# Editing a nanobody against a bacterial DUF2513 domain-containing protein

Target, a bacterial DUF2513 domain-containing protein: MERDFDLIRAIFKEIEAKPAGVAYTNIRAFEDYDPAAVYAHFDLLIDAGFLKGRVVRVMKGISGIHIDELTWAGYEFLHAAADDSLWRKAKETILKPGVSVTFDLLLEWLKAQLRLPLGLP

Starting nanobody, numbered sequentially along its chain: QVQLVESGGGLVQSGDSLRLSCTASGRDFSDYYYGWYRQAPGKRRELVADIEDDGEANYADSVKGRFTISRDNTKDTVYLQMNSLKPEDTAVYYCNAVKLNEFDEYWGKGTQVTVSS

Backbone model:
């Protein structure tokens, strides 16, 4: 499955917006996406350590989610990716087709971009 | 809340057949997916077959062609027909129920199947 970074960003925004202490358990916010892809991205983000939660599995895939919160790493990613202009720049450079990038590398690149306007090293 | 009661387990010889039943109590039987899991001593619980709310059946590779899952919505019962049983099929078999887009899983207490050579 190809990673959809816009979907990943939307997932982080949705989980950040949830009330504290309330689990996130449905995918209605993502009706414009294939439900199987949405579930697979949640599972990927749990496995990668950006979300705390679990999935419910059936033979054909995932039938449900229970997401508690963003991890610290998930929070850092969201805050670095929050700027739409910077996100567009990331898609045009480091995320373009044929470029292999990890979440950690993308996060470090975003952090570095945020430091440049402030004159930091 | 859904309660699940399995039956039909026992001791059989290699090559024999058994039919497991899982009877659900609660409302909305027809809205659920039902699965059969098994757990052999020292192994993780594994999904061997499930049946969707529309009746579509799915199988693990290890049981394809030998096991058949079915549901009878008039009796609130799910069946697992197990043919050509092998010693490696020896396990506790559990019935499971889930509903799409819900995270709760309901489990039976299991029924023992033992296949001797």
């Amino acid at each position: 499955m190809e990673r959809d970074f816009d979907l990943i960003r939307a997932i982080f925004k949705e989980i950040e917006a949830k009330p504290a202490g309330v689990a996130y358990t449905n995918i209605r916010a993502f009706e414009d996406y294939d439900p199987a892809a949405v579930y697979a991205h949640f599972d990927l983000l749990i496995d990668a350590g950006f979300l705390k939660g679990r999935v419910v599995r059936v033979m054909k895939g995932i039938s449900g989610i229970h997401i508690d919160e963003l991890t610290w790493a998930g929070y850092e990613f969201l805050h670095a990716a929050a700027d739409d202009s910077l996100w567009r720049k990331a898609k045009e450079t480091i995320l373009k087709p044929g470029v292999s990038v990890t979440f950690d590398l993308l996060l470090e690149w975003l952090k570095a971009q945020l430091r440049l306007p402030l004159g930091l090293p | 809340q859904v309660q699940l009661v399995e039956s039909g387990g026992g001791l059989v010889q290699s090559g024999d057949s058994l039919r497991l039943s899982c009877t659900a109590s609660g409302r909305d039987f027809s809205d659920y997916y039902y699965g059969w899991y098994r757990q052999a001593p020292g192994k993780r619980r594994e999904l061997v077959a499930d049946i969707e709310d529309d009746g579509e059946a799915n199988y693990a590779d290890s049981v394809k062609g030998r096991f058949t899952i079915s549901r009878d919505n008039t009796k609130d019962t799910v069946y697992l027909q197990m043919n050509s049983l092998k010693p490696e099929d020896t396990a506790v078999y559990y019935c499971n129920a889930v509903k799409l887009n819900e995270f709760d899983e309901y489990w039976g207490k299991g029924t023992q199947v033992t296949v001797s050579s």

Every structure and binding outcome here is a computational prediction, and none has been measured.

## Y59L

Binder Tyr59, in CDR2, only grazes target Met59. This mutant is predicted to bind about as tightly as the starting design. Leucine is just as peripheral, which probably explains the indifference. The edit is not kept.

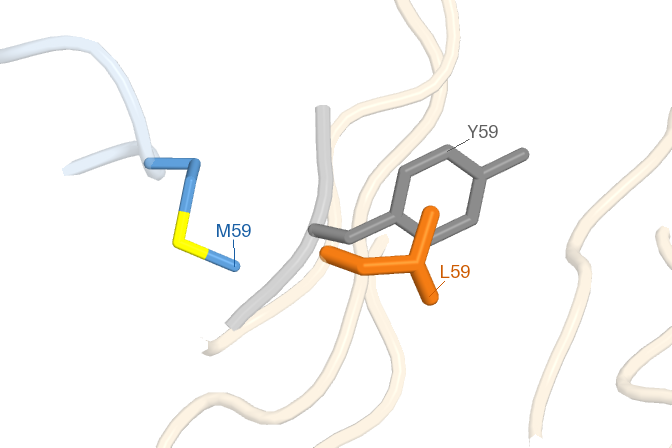
Y59L beside target Met59, with the old side chain gray, the new one orange and target residues blue. The close-ups each come from a single predicted structure, whose polar contacts are dashed; a bond that most other predictions lack is treated as absent in the text.

## Y33R and F103L

Binder Tyr33 in CDR1 rests on target Val58, and Phe103 in CDR3 lies against target Thr25 and His66. The computed effect on binding is negative, so the starting design stays.

Arg33 still meets Val58, while Leu103 contacts target Arg54, Val56, Ile65 and His66. Binder Glu56 gains packing against target Lys60, but binder Glu52 loses its salt bridge to that lysine. Either lost aromatic ring could be responsible.

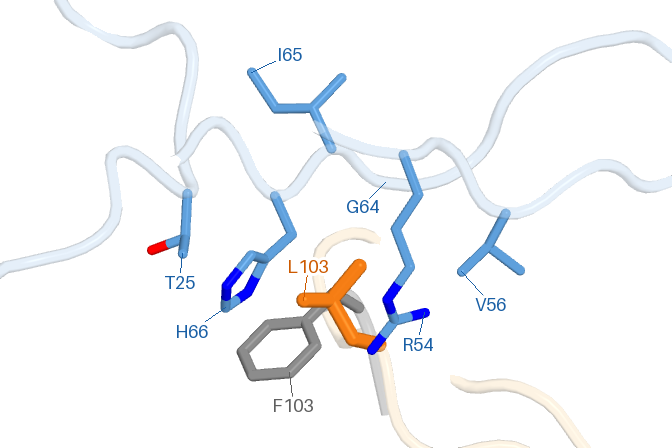
F103L among target Thr25, Arg54, Val56, Ile65 and His66.

## N101S

Binder Asn101, in CDR3, hydrogen-bonds to target Tyr39 and pairs backbone to backbone with target Ser63. With serine here, predicted binding appears diminished, and the edit is dropped. The mutant cannot be placed reliably on the target. Serine may be too short to reach Tyr39.

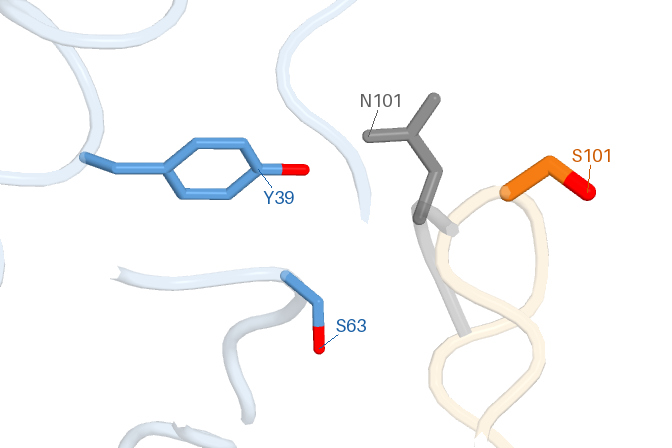
N101S laid onto the earlier design's pose, near target Tyr39 and Ser63.

## D50Y and F103G

Binder Asp50, in CDR2, sits against target Met59 and hydrogen-bonds to its backbone. Binder Phe103 touches target Thr25 and His66. The pair is predicted to destabilize the complex severely and is discarded.

No dependable pose emerges. Tyrosine puts bulk in place of a compact carboxylate, and glycine removes a side chain and may loosen CDR3. This mutant cannot separate those effects.

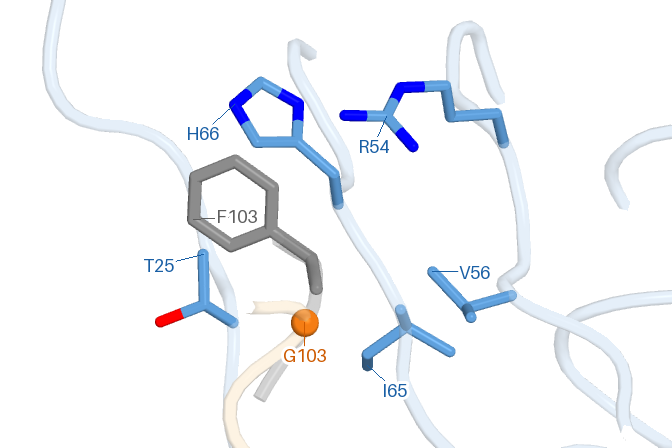
F103G laid onto the earlier design's pose, near target Thr25, Arg54, Val56 and His66.

## E52A and E102Q

Binder Glu52, in CDR2, forms a salt bridge with target Lys60, while Glu102 in CDR3 skims target Val56, Ser63 and Gly64. This mutant is expected to bind less tightly than the starting design and is set aside. Its placement is uncertain. Removing two negative charges may weaken attraction to a site bearing lysine and arginine.

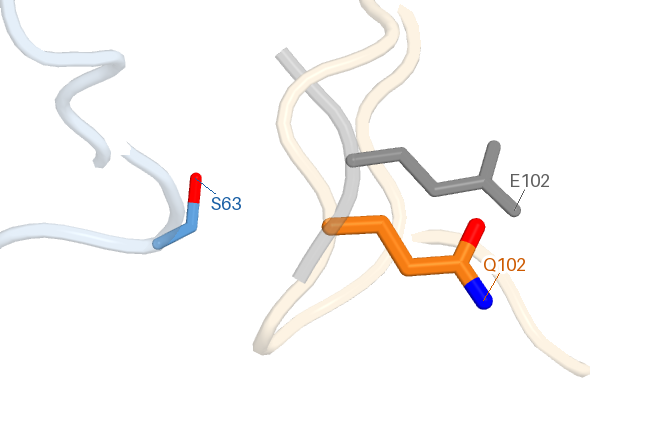
E102Q beside target Ser63.

## D50L

Binder Asp50, the partner of target Met59, now changes alone. The computed outcome is strongly negative for binding, and aspartate stays. The model finds no convincing pose. Leucine has a similar branched shape but cannot hydrogen-bond through its side chain, suggesting that the polar link to the Met59 backbone matters.

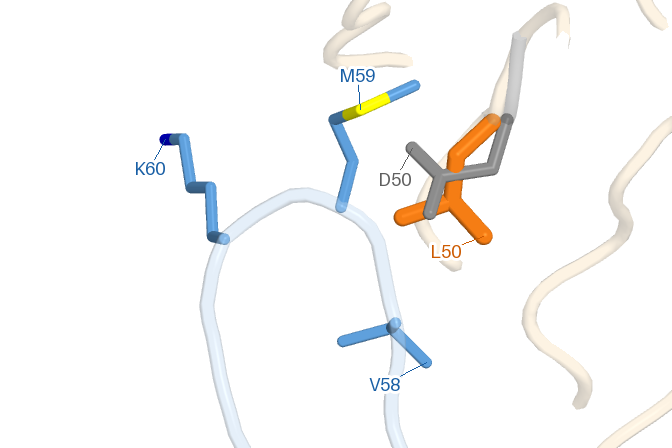
D50L laid onto the earlier design's pose, near target Val58, Met59 and Lys60.

## Y59L and L100Y

Binder Tyr59 brushes target Met59, and Leu100 in CDR3 lies against target Ser63. With both edits, predicted binding appears enhanced. This becomes the best design so far, and both are carried forward.

Leu59 remains peripheral, while Tyr100 keeps Ser63 and reaches target Tyr39. Binder Phe103 gains contact with target Arg54, and binder Glu52 loses its Lys60 salt bridge. Since Y59L alone changes little, the added aromatic packing of Tyr100 is the likelier cause, although L100Y is not tested separately.

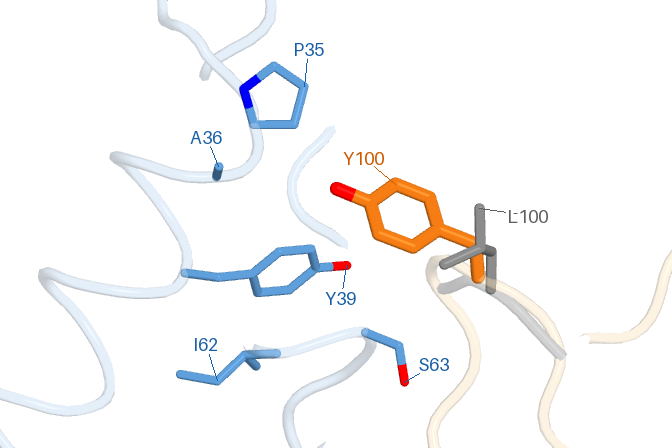
L100Y among target Pro35, Tyr39, Ile62 and Ser63.

## F103P

In the current model, binder Phe103 lies against target Arg54, Val56, Ile65 and His66. Proline is predicted to stabilize the complex, and the edit joins the best design so far.

Pro103 touches target Thr25 and makes a backbone hydrogen bond to Arg54, while binder Glu105 gains a salt bridge to the same arginine. Proline restricts backbone rotation, so it may hold CDR3 in a shape that suits both links.

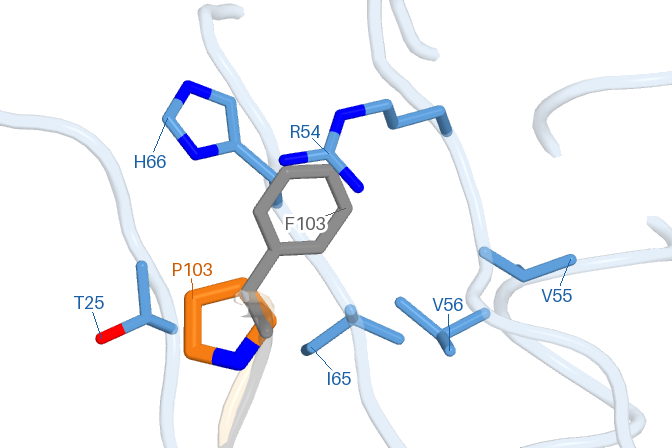
F103P among target Thr25, Arg54, Val56, Ile65 and His66.

## P103L

Leucine replaces binder Pro103, which contacts target Thr25 and Arg54. This mutant is predicted to bind far less tightly than the best design so far, so proline stays.

Leu103 packs against target Arg54 and His66, but both the backbone hydrogen bond and the Glu105 salt bridge disappear. Hydrophobic contact seems a poor substitute for the loop geometry that proline supports.

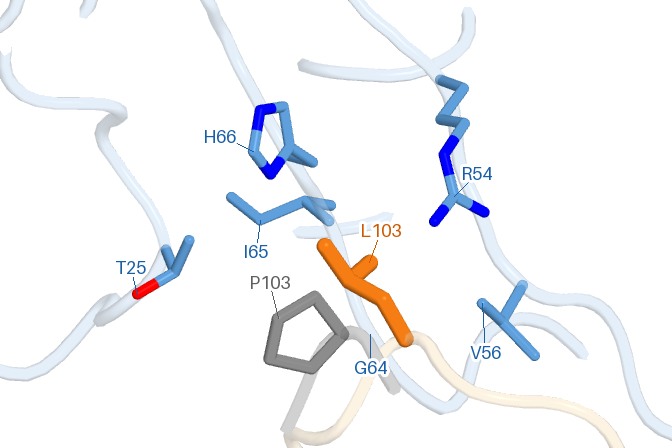
P103L among target Thr25, Arg54, Val56 and His66.

## N101R

Binder Asn101 hydrogen-bonds to target Tyr39 and the Ser63 backbone. The computed outcome for arginine is essentially flat, and it is not adopted.

Arg101 keeps the backbone pairing, but the Tyr39 hydrogen bond goes, as does the packing of binder Tyr100 on Tyr39. The contacts do not explain why these losses cost so little.

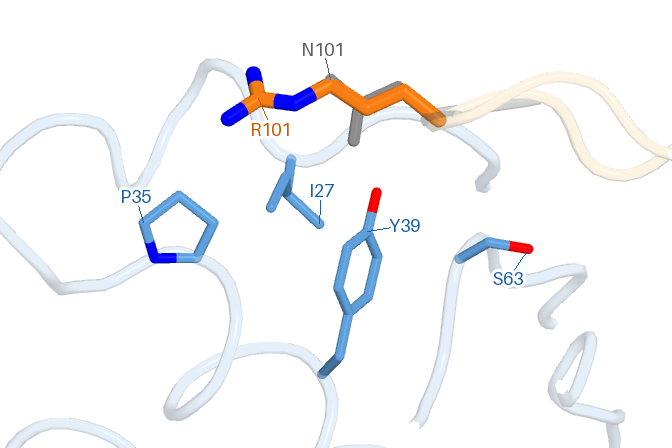
N101R near target Ile27, Pro35, Tyr39 and Ser63.

## N101H

Histidine now replaces binder Asn101, the partner of target Tyr39 and Ser63. Binding appears enhanced in the prediction, and this mutant becomes the best design so far.

His101 preserves both hydrogen bonds and adds packing against target Ile27 and Tyr39. Its ring probably helps by offering a flat contact surface along with polar atoms.

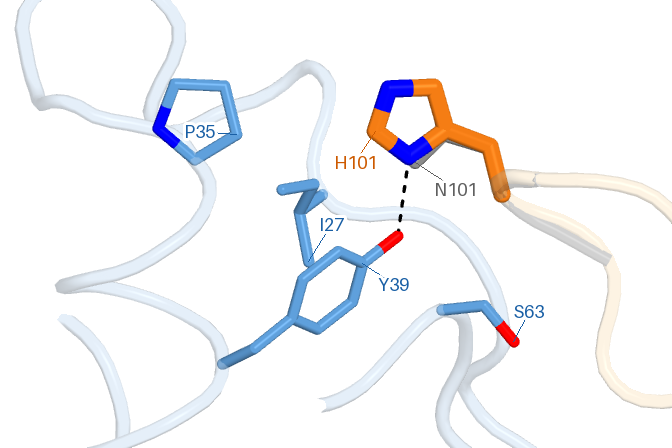
N101H near target Ile27, Pro35, Tyr39 and Ser63.

## D50Y

Tyrosine alone replaces binder Asp50, which holds the backbone of target Met59. The edit is predicted to destabilize the complex sharply and is rejected. No reliable pose is found. Tyrosine can hydrogen-bond, but its hydroxyl sits at the end of a bulky ring, probably too far out to stand in for aspartate.

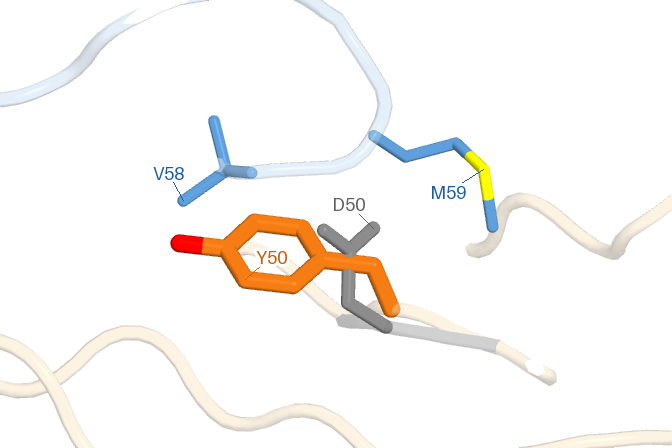
D50Y laid onto the earlier design's pose, near target Val58 and Met59.

## Y33F

Binder Tyr33 rests on target Val58. The phenylalanine mutant is expected to bind about as tightly as the best design so far, which stays unchanged. Phe33 makes the same contact, suggesting that the hydroxyl contributes little beside this nonpolar valine.

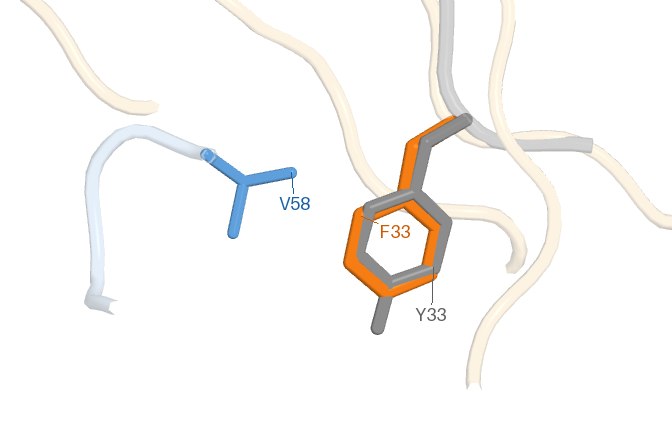
Y33F against target Val58.

## E52Q and E105N

Binder Glu52 now only brushes target Lys60, whereas Glu105 in CDR3 forms a salt bridge with target Arg54 and packs against Val56. The computed effect on binding is negative, and neither edit is kept.

Gln52 stays marginal. The shorter, neutral Asn105 loses the salt bridge and scarcely reaches Val56. That loss is a plausible cause, but the two edits are not separated.

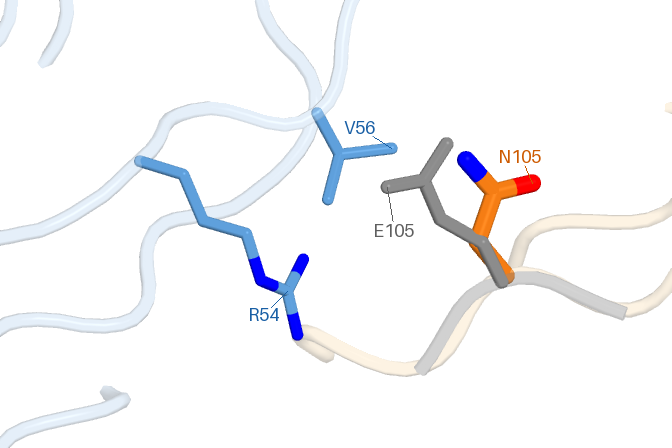
E105N near target Arg54 and Val56.

## D50W and P103H

Binder Asp50 bonds to the backbone of target Met59, and Pro103 engages target Thr25 and Arg54. With these edits, predicted binding appears greatly diminished, and both are dropped.

The mutant has no trustworthy pose. Tryptophan may crowd Met59 and histidine may relax CDR3. Other single edits at each position are costly, so either could contribute.

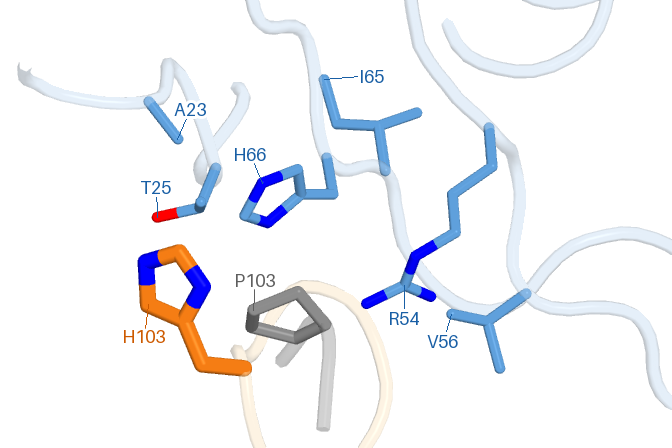
P103H laid onto the earlier design's pose, near target Thr25, Arg54, Val56 and His66.

## H101L

Binder His101 packs against target Ile27 and Tyr39 and hydrogen-bonds to Tyr39 and the Ser63 backbone. Leucine is predicted to destabilize the complex, so histidine stays.

Leu101 retains the backbone pairing and some Tyr39 packing, but loses Ile27 and the Tyr39 hydrogen bond. Histidine's advantage seems to lie in combining reach with polarity.

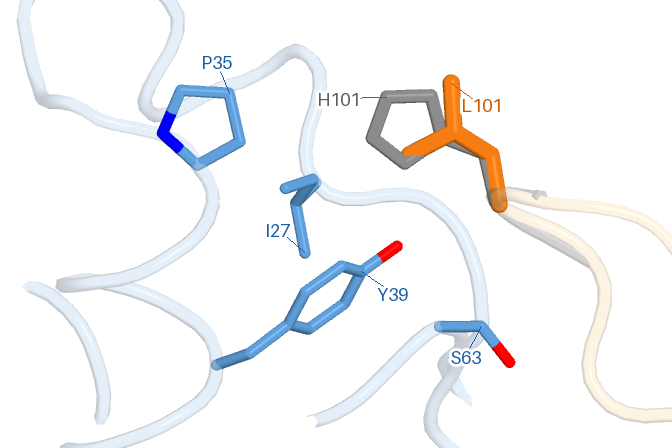
H101L near target Ile27, Pro35, Tyr39 and Ser63.

## N58K and P103Q

Binder Asn58, in CDR2, lies against target Met59 and Lys60, and Pro103 contacts target Thr25 and Arg54. This mutant is expected to bind less tightly than the best design so far and is not kept.

Lys58 keeps both contacts, but binder Glu56 loses its salt bridge to Lys60. Gln103 retains Thr25 and the backbone bond to Arg54, and adds packing and a hydrogen bond with target His66. A positive charge beside Lys60, a more flexible CDR3, or both may outweigh those gains.

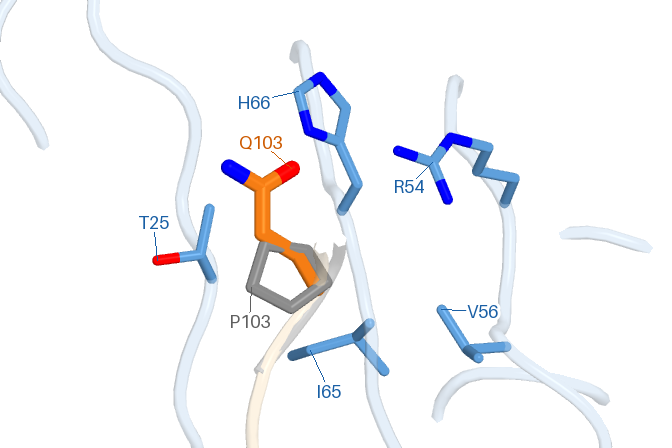
P103Q among target Thr25, Arg54, Val56 and His66.

## L59V

Binder Leu59 makes only glancing contact with target Met59. The computed outcome for valine is about flat, and leucine stays. Val59 is equally marginal, consistent with a position that contributes little to the interface.

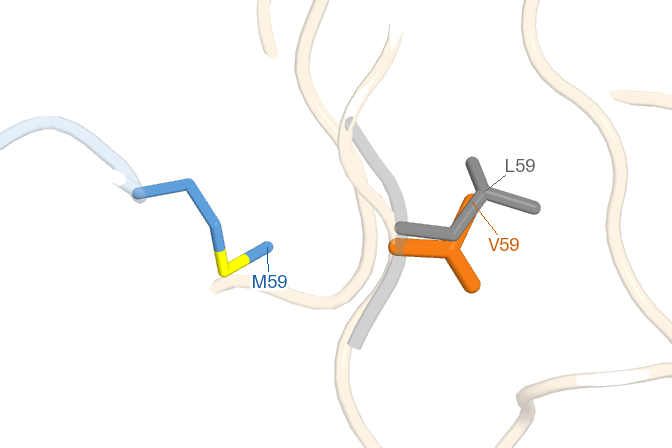
L59V beside target Met59.

## E52W

Binder Glu52 lies just within reach of target Lys60. With tryptophan here, modelled binding appears greatly diminished, and the edit is discarded. The mutant cannot be positioned with confidence. So slight an original contact does not explain the loss, though the large ring may crowd the target loop around Val58 and Lys60.

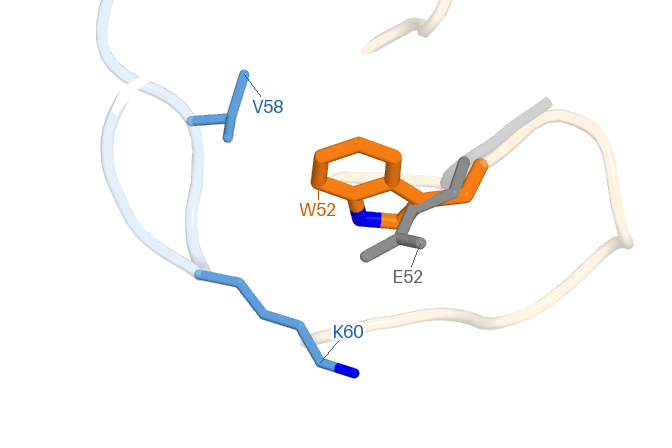
E52W laid onto the earlier design's pose, near target Val58 and Lys60.

## The final design

The best design overall carries Y59L, L100Y, N101H and F103P: QVQLVESGGGLVQSGDSLRLSCTASGRDFSDYYYGWYRQAPGKRRELVADIEDDGEANLADSVKGRFTISRDNTKDTVYLQMNSLKPEDTAVYYCNAVKYHEPDEYWGKGTQVTVSS

It is predicted to bind far better than the starting nanobody, and its interface is modelled with confidence.

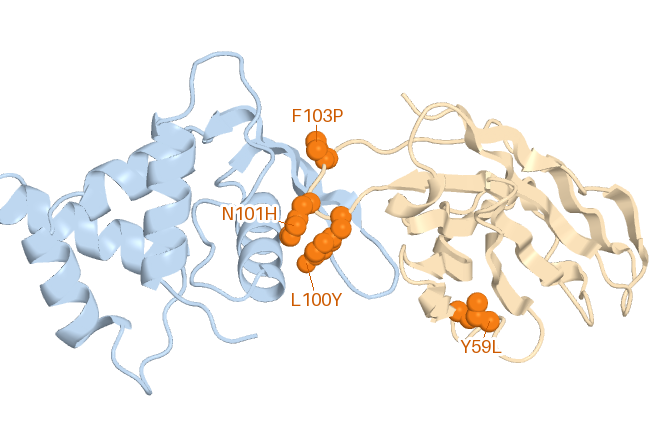
The final complex, with the target pale blue, the binder pale orange and the side chains that differ from the start as orange spheres.

## What this target wants from a binder

Around target Val58, Met59 and Lys60, the predictions favor keeping binder Asp50, whose compact carboxylate can meet the Met59 backbone. Binder Tyr33 or Phe33 covers Val58, Asn58 lies against Met59 and Lys60, and Glu56 pairs with Lys60. The binder's framework also takes part, though it is never varied: Leu47 touches Val58 and Met59, and Tyr37 hydrogen-bonds to the backbone of target Arg57.

In CDR3, the predictions favor aromatic Tyr100 and the polar ring of His101 against target Tyr39, with His101 also reaching Ile27 and pairing with the Ser63 backbone. At target Arg54, they favor rigid Pro103 and acidic Glu105, while binder Val98 and Glu105 cover target Val56.

Binder position 59 tolerates tyrosine, leucine or valine. The predictions argue against hydrophobic or bulky residues at binder position 50, tryptophan at 52, serine or leucine at 101, and replacing Pro103. Removing acidic side chains or adding basic ones near target Arg54 and Lys60 also looks unfavorable, though that evidence comes mostly from paired edits.